# Substitutions in a minibinder against S23 ribosomal protein

Target, S23 ribosomal protein (possibly one domain of it): MDNLLVWKKAHELTLKIYEATKDFPRDELFGLTSQMRRASTSIPCNIVEGKARGSSKEFKRFLLIARGSLEELKYQIMLSKDLNYIDEEKHDVLQEKAKEVGRLLNGLMVSVDKSGK

Starting binder: DDDDIEEMRNFFKIMLAHLKQEIREAREYLSENDGDDDGEEAEEALKDYTELEEQVKRAEKSFDKIFDQ

All structures and binding outcomes described here were predicted by computation, and none was measured.

## D4R, Q55R and R58T

In the binder's first helix, D4 touched target L4 and formed a salt bridge with target K8. In its second, Q55 hydrogen-bonded to target S42 and lay against C45, while R58 paired with target E49.

Against the starting design, the first incumbent, this variant was computed to be unfavorable. R4 rested on target M1 and L4, R55 bonded to target N46, and T58 scarcely reached E49. Giving up the charge pairing at both K8 and E49 probably outweighed the new contacts.

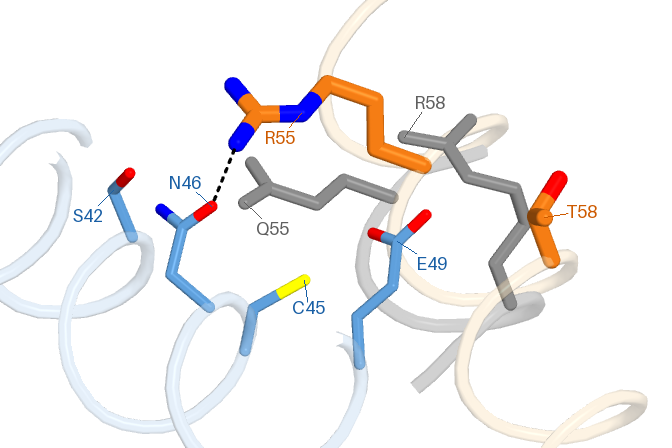
Q55R and R58T near target S42, C45, N46 and E49, with old side chains gray, new ones orange and target residues blue. Only one of the repeated predictions is pictured each time, with dashes for its possible hydrogen bonds; the text follows the consensus of the predictions, so the two can differ.

## E22M and A45E

Binder E22, in the first helix, lay against target Y18, hydrogen-bonded to it and formed a salt bridge with R37. Across the binder, A45 touched target F30.

The pair was computed to be unfavorable. E45 kept F30 and added a hydrogen bond to target S34 and a salt bridge with R38, but M22 only grazed R37. Methionine cannot replace a carboxylate's polar interactions, which may explain the loss.

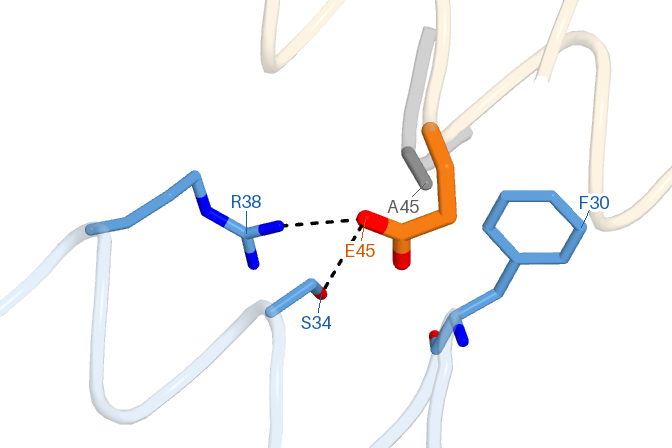
A45E beside target F30, S34 and R38.

## E7F, E25M and F63M

Binder E7 hydrogen-bonded to target H11 and sat near the like-charged E12. E25 brushed target L29 and F30, and F63, late in the second helix, packed against target W7 and V48.

Together, the substitutions were computed to be unfavorable. F7 lay on H11 and M25 on L29, but M63 hardly met V48, and binder I66 and F67 left W7. Thinner cover of that tryptophan may have contributed.

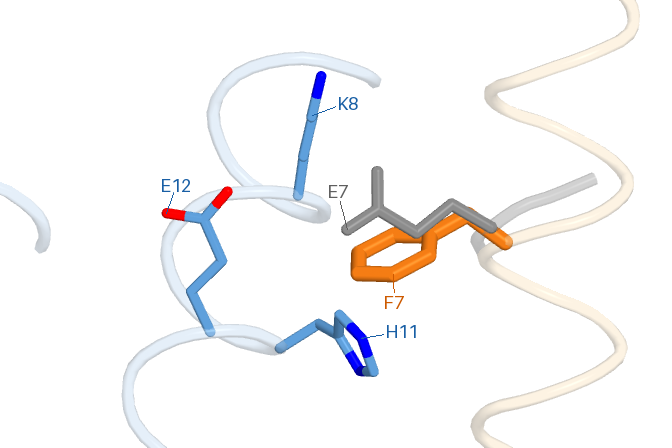
E7F with target K8, H11 and E12.

## E7L and L52H

Binder E7 was again the hydrogen-bond partner of target H11. L52, midway along the second helix, packed against target R38 and T41.

This variant, too, was computed to be unfavorable. L7 made little contact with H11, while H52 kept leucine's partners and gained a hydrogen bond to T41. Elsewhere, binder E22 lost target Y18, suggesting that the new bond came with a poorer fit nearby.

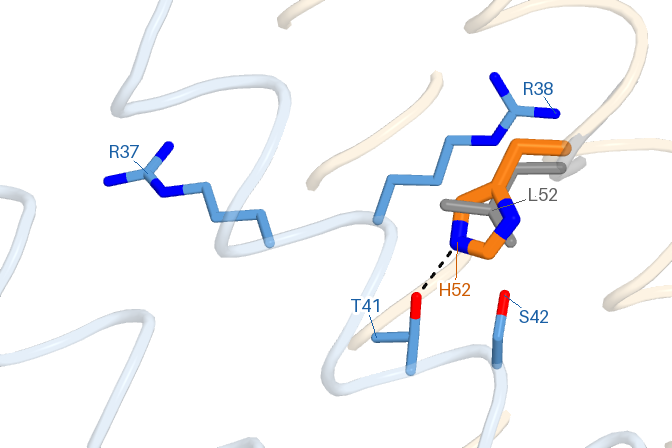
L52H among target R37, R38, T41 and S42.

## Y49H and F67W

On the binder's second helix, Y49 rested against target S34 and F67 against target W7.

The change was computed to be roughly neutral, and the incumbent stayed. H49 kept S34 and added a hydrogen bond to it, whereas W67 found no lasting partner. Binder F63 and I66 left W7 as F11 reached it, so gains and losses may have canceled.

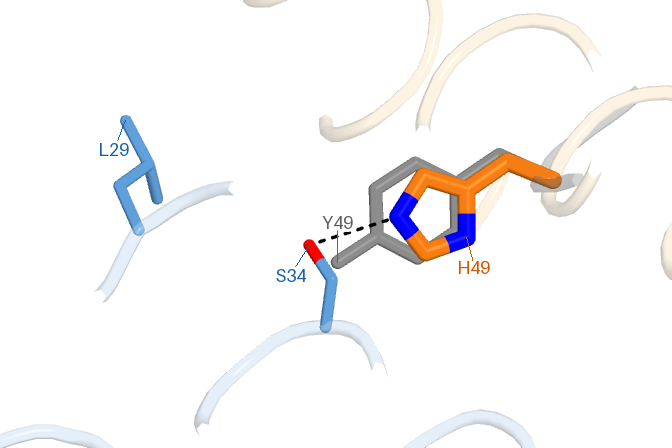
Y49H near target L29 and S34.

## L19W, E25M and Y29M

These positions lay in the binder's first helix. L19 grazed target Y18, E25 grazed target L29 and F30, and Y29 packed against F30.

The combination was computed to be strongly unfavorable. W19 reached target T41, M25 had no stable contact, and M29 only skimmed target R26, L29 and F30. Binder M15 also lost target T14. The bulky tryptophan may have shifted the helix while F30 lost an aromatic partner.

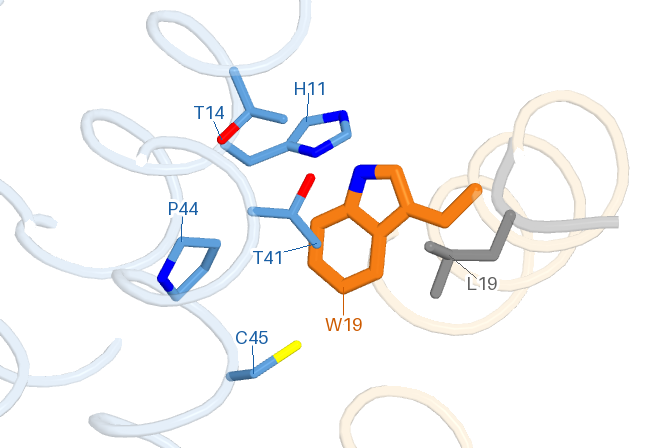
L19W with target H11, T14, T41, P44 and C45, the old binder superimposed on the new pose.

## I5V, E25I and A59E

Binder I5 lightly touched target L4, as E25 did target L29 and F30. In the second helix, A59 sat against target C45.

Here the outcome was computed to be strongly unfavorable, and the binder could not be placed reliably on the target. Glutamate may have been too large and charged for a snug alanine site near target E49, but without a trustworthy structure this remained conjecture.

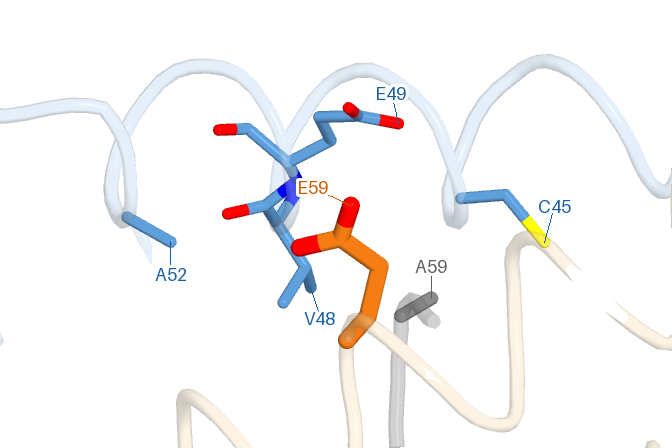
A59E with target C45, V48, E49 and A52.

## F11T and E22L

In the binder's first helix, F11 packed against target H11, T14 and P44, and E22 engaged target Y18 and R37.

These substitutions were computed to be unfavorable by a wide margin. T11 touched target W7 and hydrogen-bonded to H11, which binder E7 no longer contacted. L22 barely reached R37. As with E22M, removing the carboxylate was a plausible cause, although the share due to F11T could not be separated.

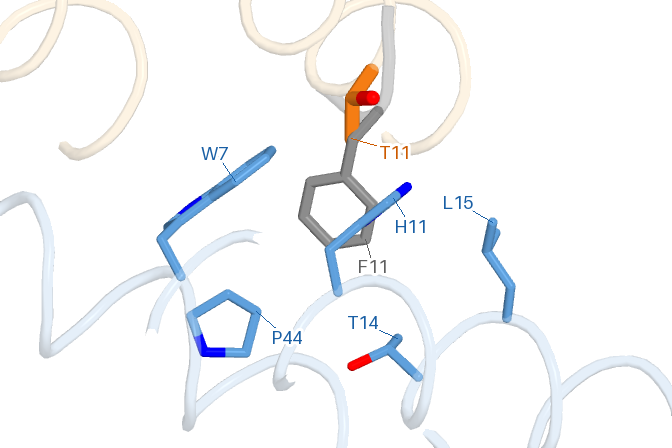
F11T among target W7, H11, T14, L15 and P44.

## A42G and Y49R

Binder A42 touched target F30, and Y49, two turns along the second helix, touched target S34.

Their replacement was computed to make little difference, leaving the incumbent in place. G42 had only a faint contact with F30. R49 hydrogen-bonded to the side chain and backbone of S34 but brought its positive charge near target R38. Repulsion and reduced packing may have offset the added bonds.

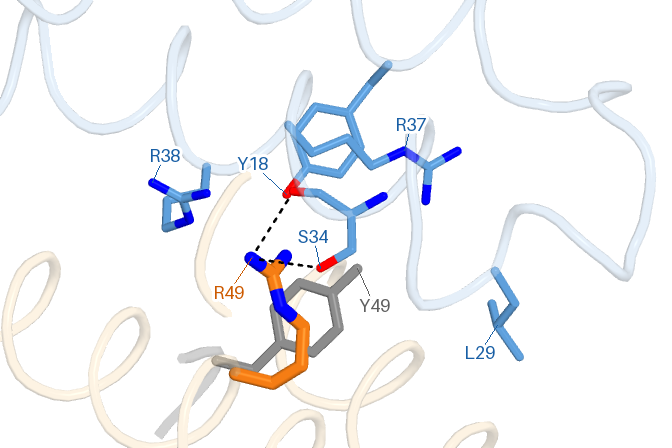
Y49R with target Y18, L29, S34, R37 and R38.

## V56F, R58K and F67L

Along the binder's second helix, V56 met target C45, R58 paired with target E49, and F67 lay on target W7.

The variant was computed to be markedly unfavorable. F56 spanned target T41 and C45, but neither K58 nor L67 held a contact, and binder D4 lost its salt bridge with target K8. Lysine's charge alone did not preserve the E49 pairing, and the larger residue at 56 may have pushed the binder out of position.

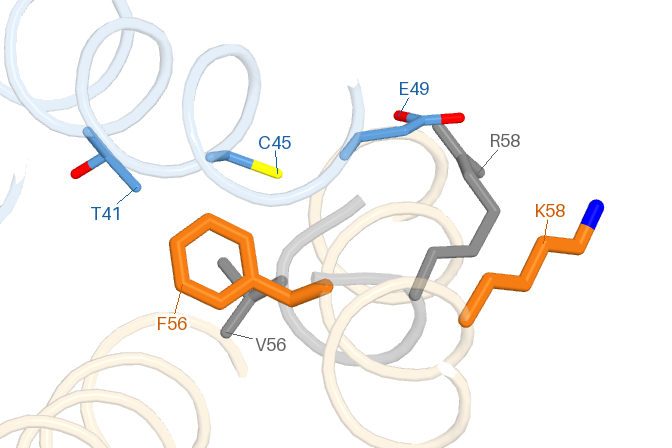
V56F and R58K facing target T41, C45 and E49.

## E44K and L52H

Binder E44, in the second helix, had no persistent target contact, while L52 lay against target R38 and T41.

The result was computed to be unfavorable. K44 likewise touched nothing consistently, and H52 kept leucine's partners without adding a hydrogen bond. Binder E22 again lost target Y18. Histidine was the likelier cause, though the charge reversal could have acted at a distance.

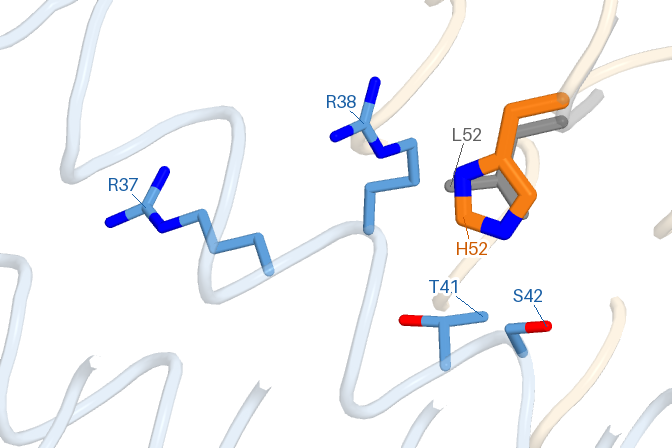
L52H beside target R37, R38, T41 and S42.

## D1I and M15H

At the binder's N terminus, D1 brushed target L4. M15, in the first helix, stretched across target T14, Y18 and T41.

This pair was computed to be unfavorable. I1 made no lasting contact, and H15 kept T14 and Y18 but missed T41. Binder E7 also lost target H11. A flexible, nonpolar methionine probably filled the space between the target's helices better than a rigid, polar ring.

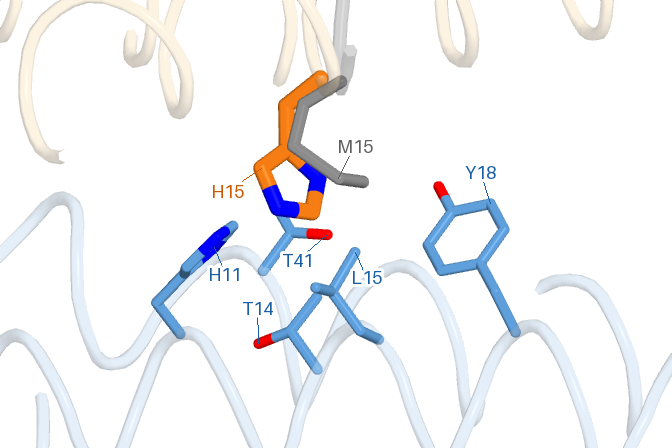
M15H with target H11, T14, L15, Y18 and T41.

## E7I and L52H

Binder E7 bonded to target H11, and L52 packed against target R38 and T41.

Like the E7L combination, this one was computed to be unfavorable. I7 scarcely touched H11, and H52 hydrogen-bonded to T41. Binder Y49 gained contacts with target L29 and F30, but E22 lost target Y18 and D48 no longer packed against R38. The recurring loss at Y18 suggested that histidine unsettled this region.

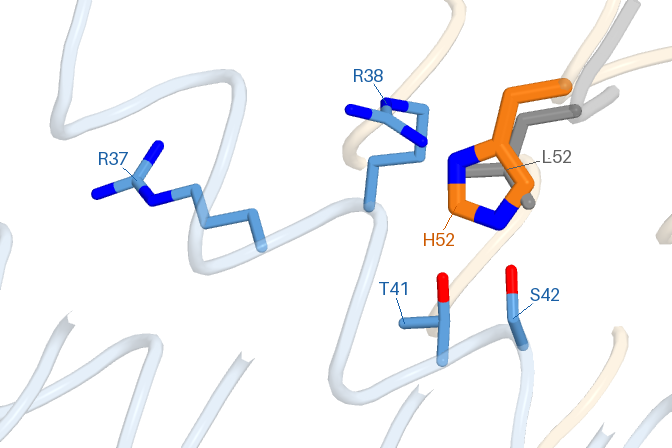
L52H with target R37, R38, T41 and S42.

## F11G, D38M and I66L

Binder F11 lay against target H11, T14 and P44. D38, early in the second helix, had no regular partner, and I66, near its end, touched target W7, K51 and A52.

The variant was computed to be favorable and became the incumbent, carrying all three substitutions forward. M38 packed against target F30, L66 kept K51 and A52, and G11 barely met W7 and H11. Binder F12 gained target V48 and M15 gained H11, although the hydrogen bonds from E7 to H11 and from Q55 to target S42 disappeared.

Extra nonpolar cover on F30 may have helped, and removing the ring at 11 may have let its neighbors settle closer. No substitution could be credited alone, and F11T had shown that a smaller residue there did not guarantee a gain.

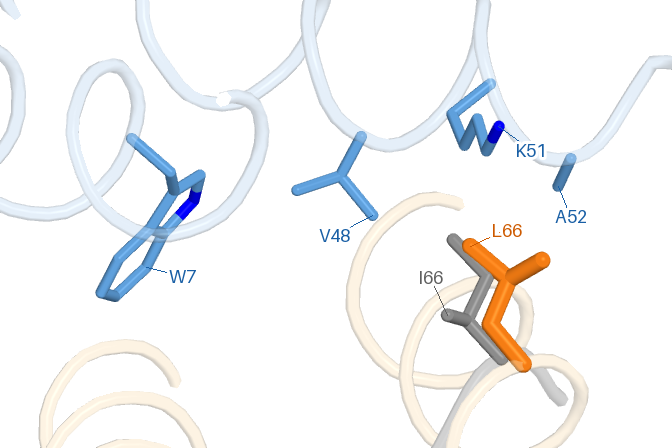
I66L near target W7, V48, K51 and A52.

## G11F, A45E and L52H

In the new incumbent, G11 grazed target W7 and H11, A45 touched target F30, and L52 met target R38 and T41.

These changes were computed to be strongly unfavorable. F11 regained its original contacts, while binder M15 lost H11. E45 again added bonds to target S34 and R38, and H52 kept leucine's partners. The contacts did not explain so large a drop, but both A45E and L52H had appeared in unfavorable variants before.

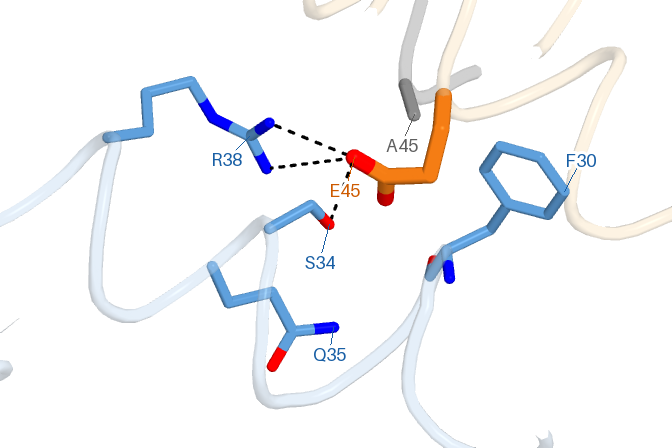
A45E with target F30, S34, Q35 and R38.

## S62F, L66A and F67L

Toward the binder's C terminus, S62 skimmed target V48, E49 and A52. L66 packed against target K51 and A52, and F67 now rested on target L4.

The set was computed to be unfavorable. F62 took over K51 and A52, while A66 and L67 had no stable contacts. Farther away, binder M15 lost target T14, Y18 and T41. Moving the bulk one turn back may have tilted the binder off that central patch.

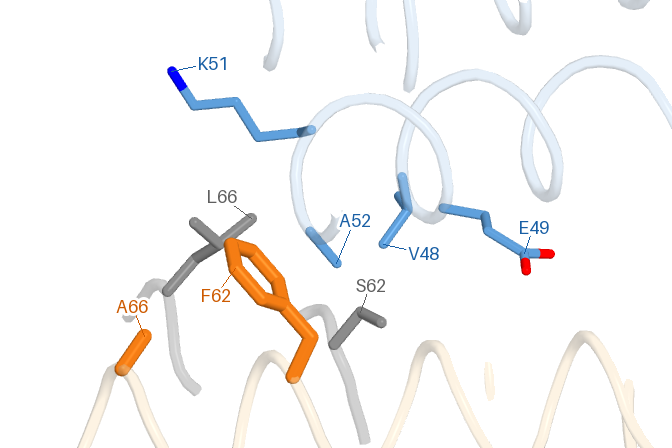
L66A and S62F beside target V48, E49, K51 and A52.

## R9A and F67Y

Binder R9, in the first helix, had no consistent target contact, and F67 lay against target L4.

This variant was computed to be favorable, and it became the incumbent with both substitutions. Y67 hydrogen-bonded to target N3, A9 made no regular contact, and binder F63 left target V48. Tyrosine's hydroxyl offered a polar link unavailable to phenylalanine, a plausible source of the gain, though alanine may also have steadied the first helix.

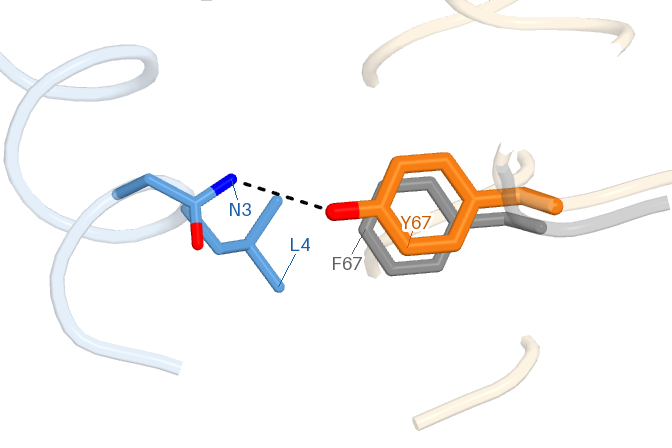
F67Y near target N3 and L4.

## F12Y and L52H

Binder F12, in the first helix, packed against target W7 and V48, and L52 against target R38 and T41.

The pair was computed to be strongly unfavorable. Y12 stayed on W7 and hydrogen-bonded to it but lost V48, while H52 added contact with target S42. Both substitutions put polar groups where nonpolar ones had packed, and the cost of shedding water may have exceeded the return.

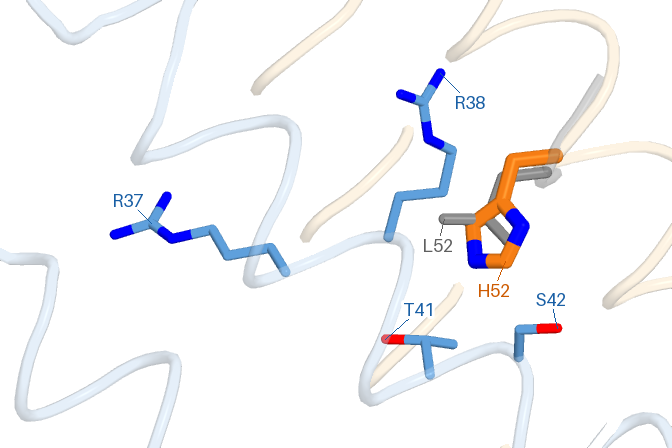
L52H amid target R37, R38, T41 and S42.

## The final design and what the target wants

The best design overall carried R9A, F11G, D38M, I66L and F67Y. It was computed to be favorable relative to the start, with a confidently predicted interface.

Final binder: DDDDIEEMANGFKIMLAHLKQEIREAREYLSENDGDDMGEEAEEALKDYTELEEQVKRAEKSFDKLYDQ

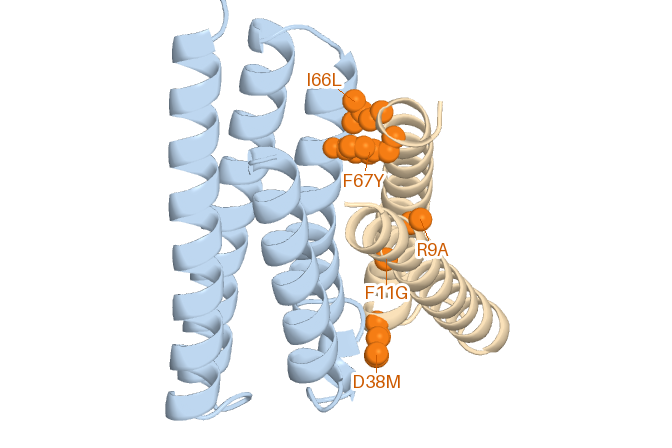
The final complex, with the target pale blue, the binder pale orange and side chains that differ from the start as orange spheres.

The predictions favored nonpolar packing through the middle of the interface: binder M8 and F12 on target W7, M15 across target H11, T14, Y18 and T41, and L52 on target R38 and T41. Compact V56 and A59 suited target C45. At one end, binder A26, Y29, M38, A42 and A45 surrounded target F30; at the other, L66 covered target K51 and A52. Glycine at binder position 11 appeared to leave useful room.

The favored polar contacts were binder E22 with target Y18 and R37, D48 with target R38, R58 with target E49, D4 and E7 with target K8, and Y67 with target N3. Position 49 appeared tolerant, taking histidine or arginine with little predicted change.

The predictions argued most consistently against histidine at 52, and also against nonpolar replacements for E22, glutamate at 45 and loss of R58. Thinner evidence counted against polar rings at 12 and 15, bulk at 19 and 56, and glutamate at 59. Because every variant combined substitutions, these preferences remained inferences. Added hydrogen bonds often accompanied worse predicted binding, so the predictions favored adding them only where the surrounding packing could be kept.